A tyrosine sits amid the strands of the binding site on prefoldin subunit 2 from Giardia intestinalis, offering both an aromatic ring to pack against and a backbone to pair with. Helices make up most of the remaining site.

Target sequence: MTGKEIDTAAQEYENLKGHAQALQEKLVHVTNDLREHKRVLETIEDIDSDRVAYRLVGEVLIKETVKEVKPYLSNTISSLQEVVKKLEEQLAGTEKQLLELRDKIETK

Starting minibinder, 71 residues: SPSPYRRVFILLQDKDGNWYALWYLVDEDGNLVDVVRSSSSSLDIDVKIYRDEDGNEWIEVNGVDYLVVER

The two are predicted to dock like this:
């Protein structure tokens, strides 16, 4: 590798490192959000389905029942799980690219 | 004979999308007596349920008033 090629690879490495850090931060946030949603679902699992539950839509609370809120909550959990899986795959791919780029810099 | 407090369950999603499952006790007049939190112990959630002069139901969550709409 020439000196210019090494400088370009080092710049790419720093850019990928920043991207991996952003992915990790987002993964932490979404994982926490998923955990909270799961706790809410666990909390309401044994509650009478006819109990009143309020769901915020825009600026109003819609008065519903636990029965009506459960599928909405379950769908949200499923969506968050898919986001976590996608972020994990992206982070793993970015970390692999970082290792390959670091190896190229160190060997050449 | 008068019954003791009534248990009310509220499942809320705030503006940031966070869900809260709250149990609280109200007296016969609808005044808040106690709050039980089951989904998040780290948040101070202050909840008040009331009706206005026109009969509309409102829930105040941490100082923000939300109109209750029947489905």
């Amino acid at each position: 590798m020439t000196g210019k090629e090494i400088d370009t690879a080092a710049q790419e490495y720093e850019n990928l490192k920043g991207h991996a850090q952003a992915l990790q931060e987002k993964l932490v946030h979404v994982t926490n959000d998923l955990r909270e949603h799961k706790r809410v679902l666990e909390t309401i699992e044994d509650i009478d389905s006819d109990r009143v539950a309020y769901r915020l839509v825009g600026e109003v609370l819609i008065k519903e029942t636990v029965k009506e809120v459960k599928p909405y909550l379950s769908n949200t959990i499923s969506s968050l799980q898919e986001v976590v899986k996608k972020l994990e795959e992206q982070l793993a791919g970015t970390e692999k690219q970082l290792l390959e780029l670091r190896d190229k810099i160190e060997t050449k | 004979s008068p019954s003791p407090y009534r248990r009310v369950f509220i499942l809320l999603q705030d503006k940031d999308g966070n869900w809260y499952a709250l149990w609280y006790l109200v007296d016969e007049d609808g005044n808040l007596v106690d709050v039980v939190r089951s989904s998040s112990s780290s948040l101070d959630i202050d909840v008040k349920i009331y009706r206005d002069e026109d009969g509309n139901e409102w829930i105040e969550v941490n100082g923000v008033d939300y109109l209750v709409v029947e489905r």

All structures and effects described here were computed rather than measured, and real binding may differ.

At the start, that tyrosine, target Y54, shared a backbone hydrogen bond with L11 on the binder's first strand, while the binder's sixth strand paired with target L61 and K63. Each trial edited the parent sequence, meaning the best design up to that point.

## Trial 1: W23R

W23, on the binder's second strand, had no stable contact with the target. Relative to the parent sequence, W23R was predicted to bind about the same and was not kept. The arginine found no partner either, which probably explains why such different chemistry was tolerated.

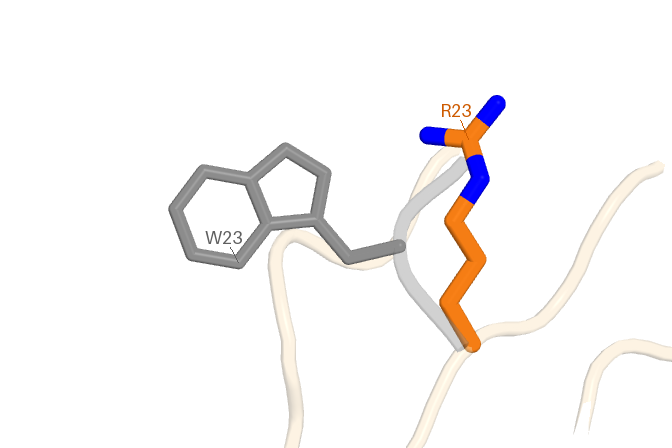
W23R with the old binder laid onto the new pose, old side chain gray and new orange; target residues, blue in these close-ups, are too distant to appear. Each close-up shows one of several predicted models, with close polar atoms joined by dashes; the description keeps to bonds found in a majority of the models.

## Trial 2: I59F

I59, on the binder's fifth strand, rested against target Y54 and L61. With I59F, predicted binding went down, so isoleucine stayed. The phenylalanine reached the same residues, but binder E57 and V68 lost their contacts with target K63, suggesting that the larger ring disturbed its neighbours.

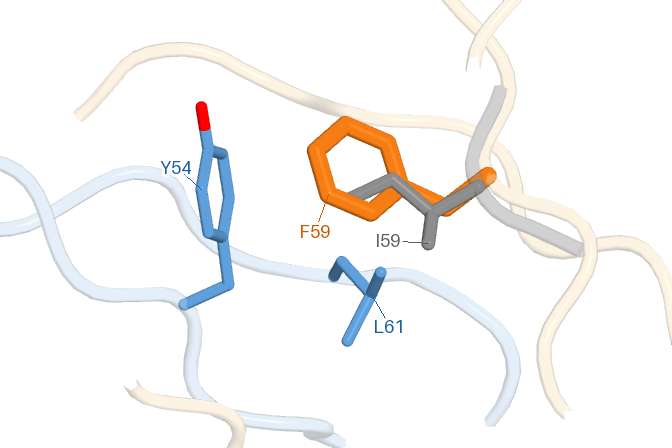
I59F beside target Y54 and L61.

## Trial 3: L67D

On the sixth strand, binder L67 leaned on target V60 and paired with the backbone of L61. After L67D, the binder ended up with about the same modelled binding, and leucine was retained. Aspartate gave up the V60 contact but preserved the pairing, so the backbone seemed to matter more here than the side chain.

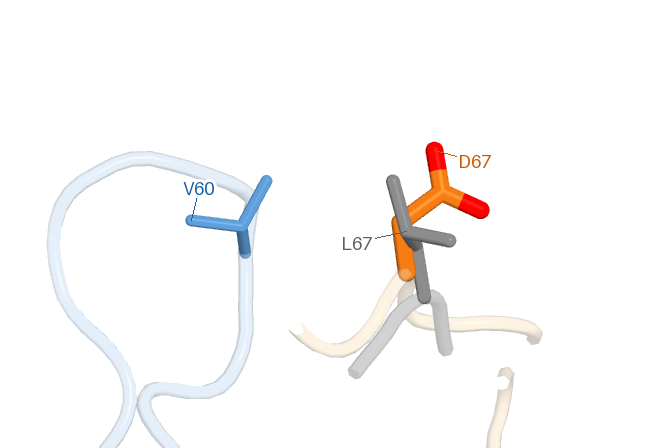
L67D beside target V60.

## Trial 4: S38N, V68K and V69D

Binder S38, on the third strand, had no consistent partner. On the sixth, V68 touched target Y54 and K63, while V69 touched V60 and paired with L61 and K63. The triple variant was predicted to underperform the parent sequence badly and was dropped. It could not be placed reliably on the target. Charging two interface valines was a plausible cause, though no edit was tested alone.

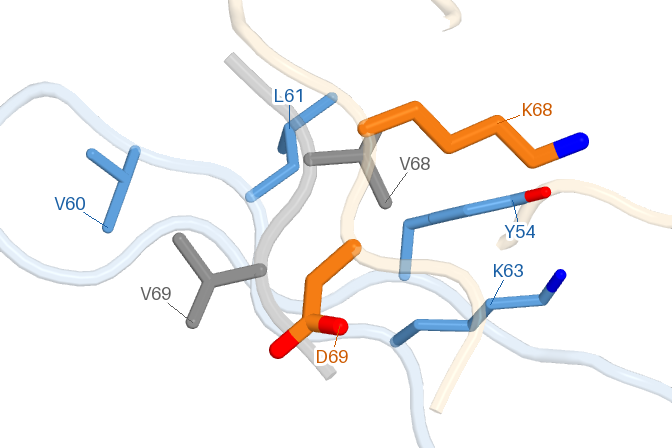
V69D and V68K laid onto the earlier pose, with target Y54, V60, L61 and K63.

## Trial 5: S39K

S39, in a binder loop, only grazed target E36. All told, the S39K variant was expected to bind much as before and was set aside. A salt bridge appeared between binder R37 and target E36, but the lysine itself held no lasting contact.

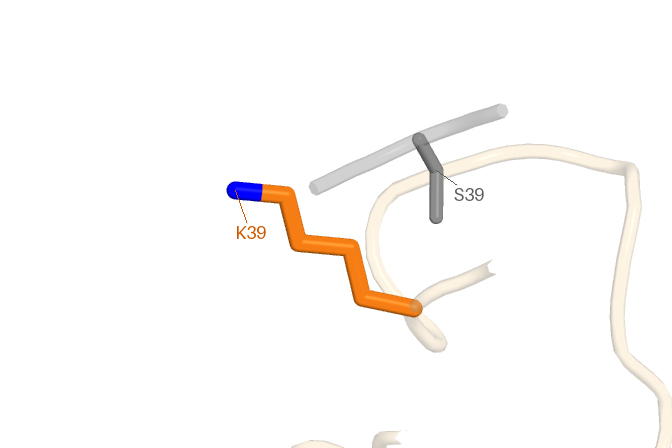
S39K with the old binder laid onto the new pose and no target residue near enough to draw.

## Trial 6: F9Q, L11Y and L67M

On the binder's first strand, F9 brushed target Y54 and L11 paired with its backbone; binder L67 met target V60 and L61. The takeaway for these edits was that predicted binding deteriorated sharply, and none was kept. No dependable pose emerged, so the contacts could not identify a culprit.

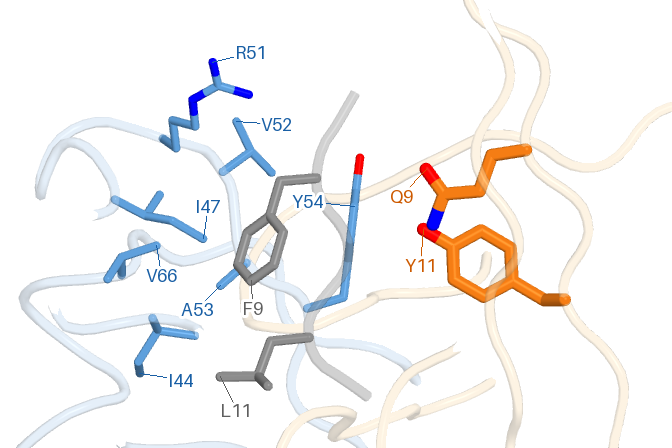
F9Q and L11Y laid onto the earlier pose, with target residues including I44, I47, A53 and Y54.

## Trial 7: Y20H

Y20, on the binder's second strand, made only glancing contact with target V40. Relative to the parent sequence, Y20H was predicted to bind better and was carried forward. The histidine had no stable partner, but the binder shifted: its F9 met target R51, L11 met A53, and Q13 paired with the Y54 backbone. The gain probably came indirectly, through this reseating of the first strand.

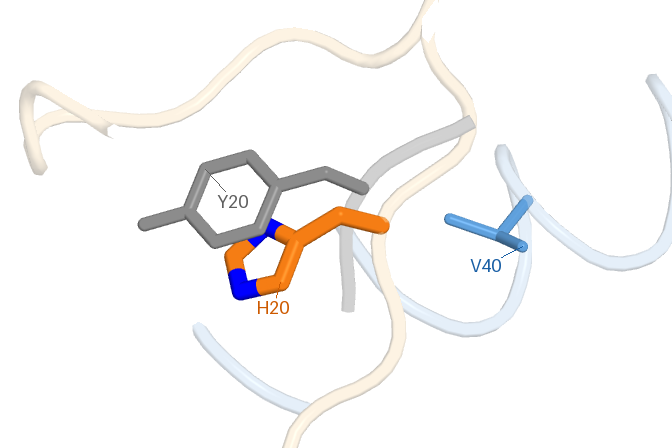
Y20H beside target V40.

## Trial 8: Q13E

Besides pairing with target Y54, binder Q13 now lay against L56 and hydrogen bonded to its backbone. With Q13E, computed binding went down, so glutamine stayed. The pose moved, the glutamate merely skimmed target I47 and R51, and binder F9 lost its packing against I44, I47 and R51. Glutamate lacks glutamine's side-chain hydrogen bond donor, which this arrangement may have needed.

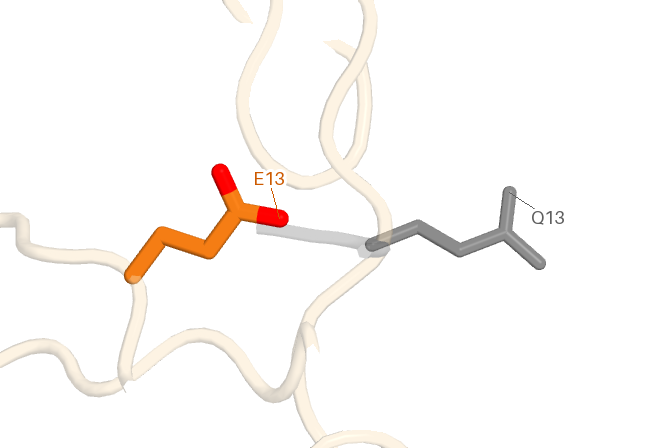
Q13E with the old binder laid onto the new pose and no target residue within drawing range.

## Trial 9: E70K

E70, in the binder's tail, lay against target K63 and formed a salt bridge with it. As for E70K, the binder ended up with far worse predicted binding, and the edit was discarded. The lysine scarcely reached K63, and binder N18 and W19 lost contacts with target H37. Turning attraction into repulsion plausibly loosened the wider interface.

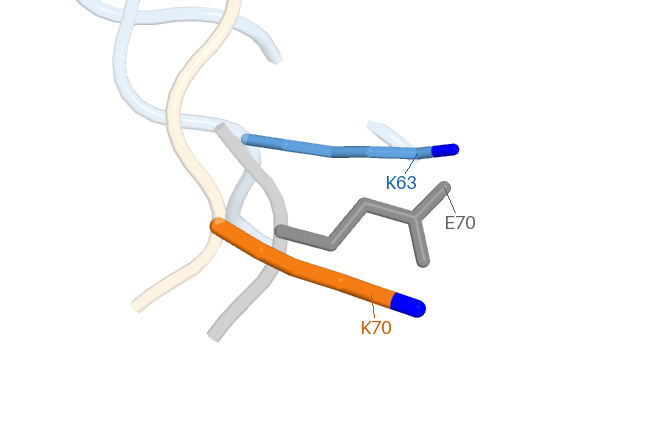
E70K beside target K63.

## Trial 10: F9G

F9, on the binder's first strand, nestled among target T43, I44, I47 and R51. The binder with F9G was predicted to outbind the parent sequence and replaced it. The strand settled into a new register, with G9 pairing with target L56 and R7 with G58, while binder I10 moved from Y54 to the target's V69 and Y72. Removing a well-packed ring apparently allowed a better backbone pairing.

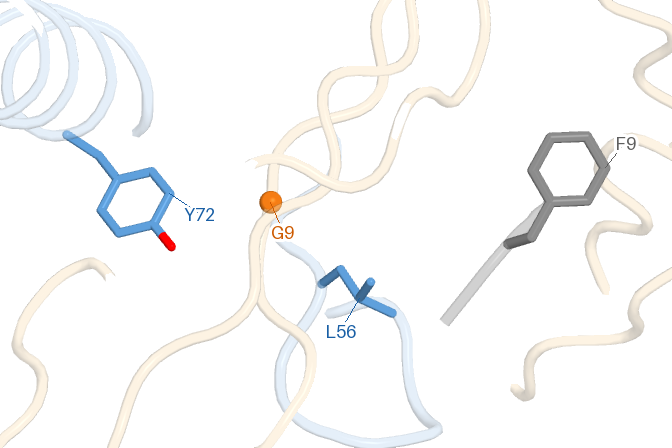
F9G with the old binder laid onto the new pose, near target L56 and Y72.

## Trial 11: R7L

R7, on the binder's first strand, engaged target G58 through its backbone alone. All told, the R7L variant bound no differently in the prediction and was not adopted. Leucine kept that hydrogen bond and added contact with target L56, seemingly too little to matter.

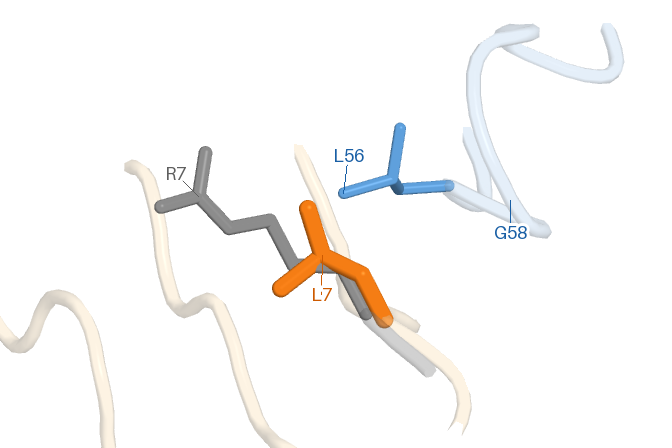
R7L beside target L56 and G58.

## Trial 12: Q13E

In the new register, binder Q13 had a backbone hydrogen bond to target R51. The takeaway for Q13E here was that predicted binding held steady, leaving the parent sequence unchanged. Glutamate kept the bond and added a salt bridge to R51. The contrast with trial 8 probably arose because this side chain no longer served the target's L56 backbone.

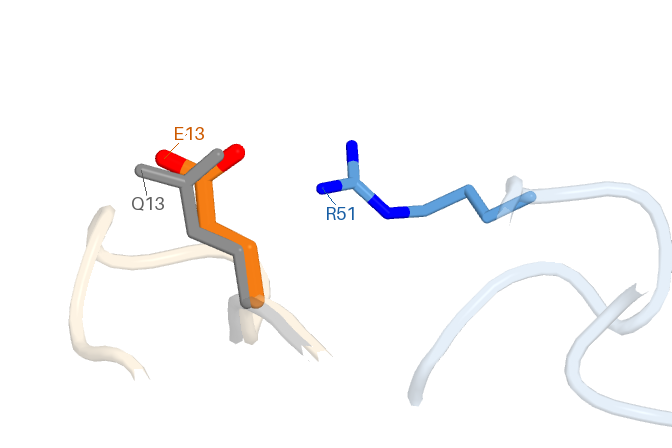
Q13E beside target R51.

## Trial 13: L11N, L12I and L67E

Binder L11 paired with and lay against target Y54, L12 touched I44, and L67 paired with L61. Relative to the parent sequence, this combination was predicted to bind far worse and was rejected. Both pairings survived and I12 also reached target A53 and V66, although binder D14 lost target T43 and S40 lost E36. These contacts hardly explain so large a drop; polar asparagine against Y54 was one possible cost.

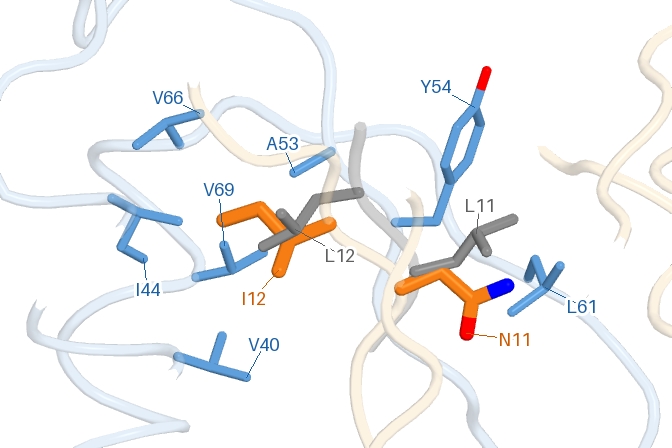
L12I and L11N among target residues including I44, A53, Y54 and V66.

## Trial 14: R7L, Q13E and R37K

Binder R7 and Q13 made backbone hydrogen bonds to target G58 and R51, respectively, while third-strand R37 had no regular partner. With all three edits, modelled binding stayed put, as did the parent sequence. L7 again reached target L56, E13 kept only its backbone bond, and K37 remained free, consistent with an interface left largely intact.

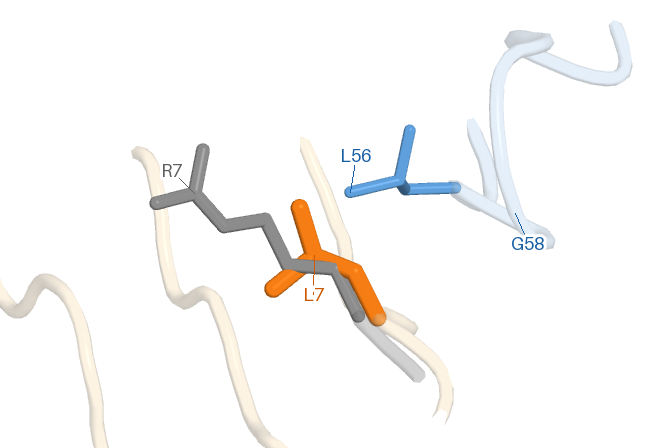
R7L from the combined variant, beside target L56 and G58.

## Trial 15: Y24A

Y24, on the binder's second strand, hydrogen bonded to target H37 and fitted against H37, Y72 and T76. After Y24A, the binder was expected to bind worse, so tyrosine stayed. Alanine reached none of these, and binder I10 also lost Y72. A methyl group was presumably too short to span the gap to the helices.

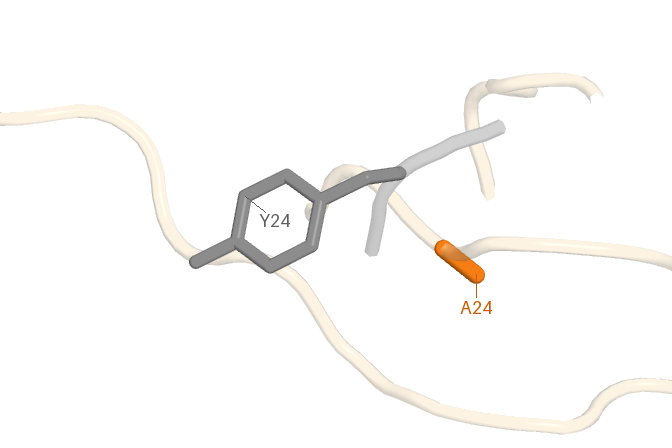
Y24A with the old binder laid onto the new pose and no target residue close enough to show.

## Trial 16: R7L, L12F and L32E

Binder R7 paired with target G58, L12 touched I44, and loop residue L32 rested on S79 and L80. The binder with these edits was predicted to outbind the parent sequence, and all three were carried forward. L7 traded the G58 bond for packing against L56, and F12 spread across target V40, T43, I44, I47 and A53. E32 lay against target T76, L80 and the like-charged D33, while binder D34 gained a hydrogen bond to target H29. Filling a largely hydrophobic patch with phenylalanine was an attractive explanation, but no variant separated it from the other edits.

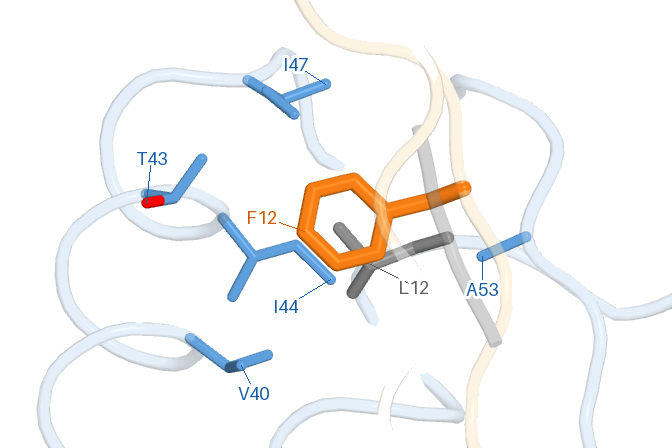
L12F among target V40, T43, I44, I47 and A53.

## Trial 17: G9W

Binder G9 paired with the backbone of target L56. All told, the G9W variant was predicted to bind far more weakly, and glycine stayed. Tryptophan kept the pairing and reached target Y72, L73 and T76, but the pose shifted: binder I10 lost target L73, W23 lost L56, and Y24 lost its packing against H37. As with phenylalanine earlier, bulk here seemed to keep the sheet from seating well.

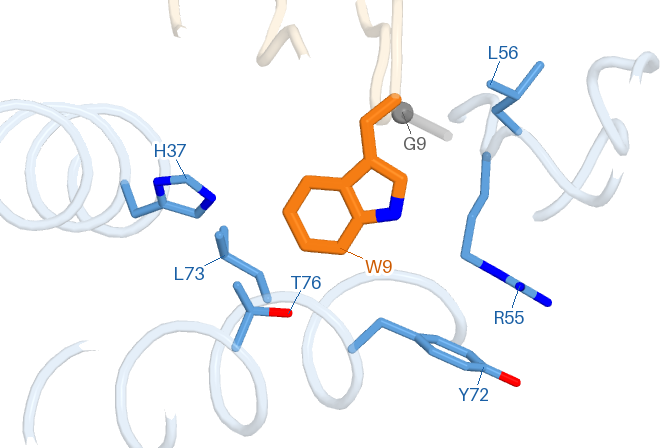
G9W among target residues including L56, Y72, L73 and T76.

## What the predictions favored

The best design came from trial 16. It carried R7L, F9G, L12F, Y20H and L32E, had a confidently modelled interface, and was predicted to bind far better than the start.

Final sequence: SPSPYRLVGILFQDKDGNWHALWYLVDEDGNEVDVVRSSSSSLDIDVKIYRDEDGNEWIEVNGVDYLVVER

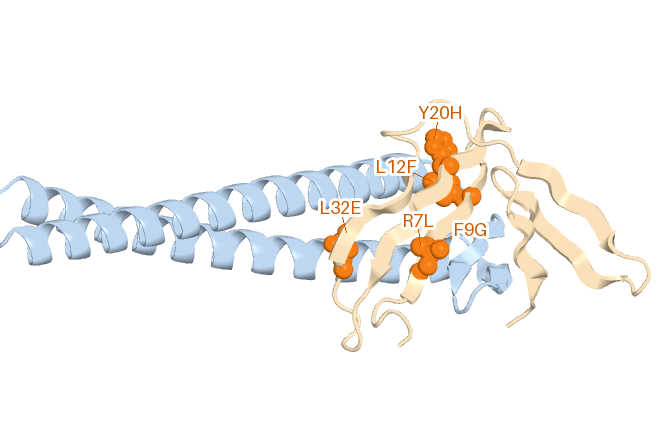
The final complex, target pale blue and binder pale orange, with side chains that differ from the start as orange spheres.

The predictions favored backbone pairing along two target strands: binder positions 9 and 11 with target L56 and Y54, and positions 67 and 69 with L61 and K63. Nonpolar binder residues L11, I59, V68 and V69 covered the surface around these strands. Against the helices, tyrosine was preferred to alanine at binder position 24, and the best design had an aromatic ring at 12, though its separate contribution was untested. Glycine was favored at 9 and histidine at 20, apparently for how they let the binder sit.

The predictions argued against bulky rings at 9 and 59, lysine in place of E70 opposite target K63 and, less certainly, charges at 68 and 69 or a polar residue at 11. Positions 7, 23, 39 and 67 each tolerated a single edit in the pose tested, but position 13 showed that such tolerance can change when the binder shifts.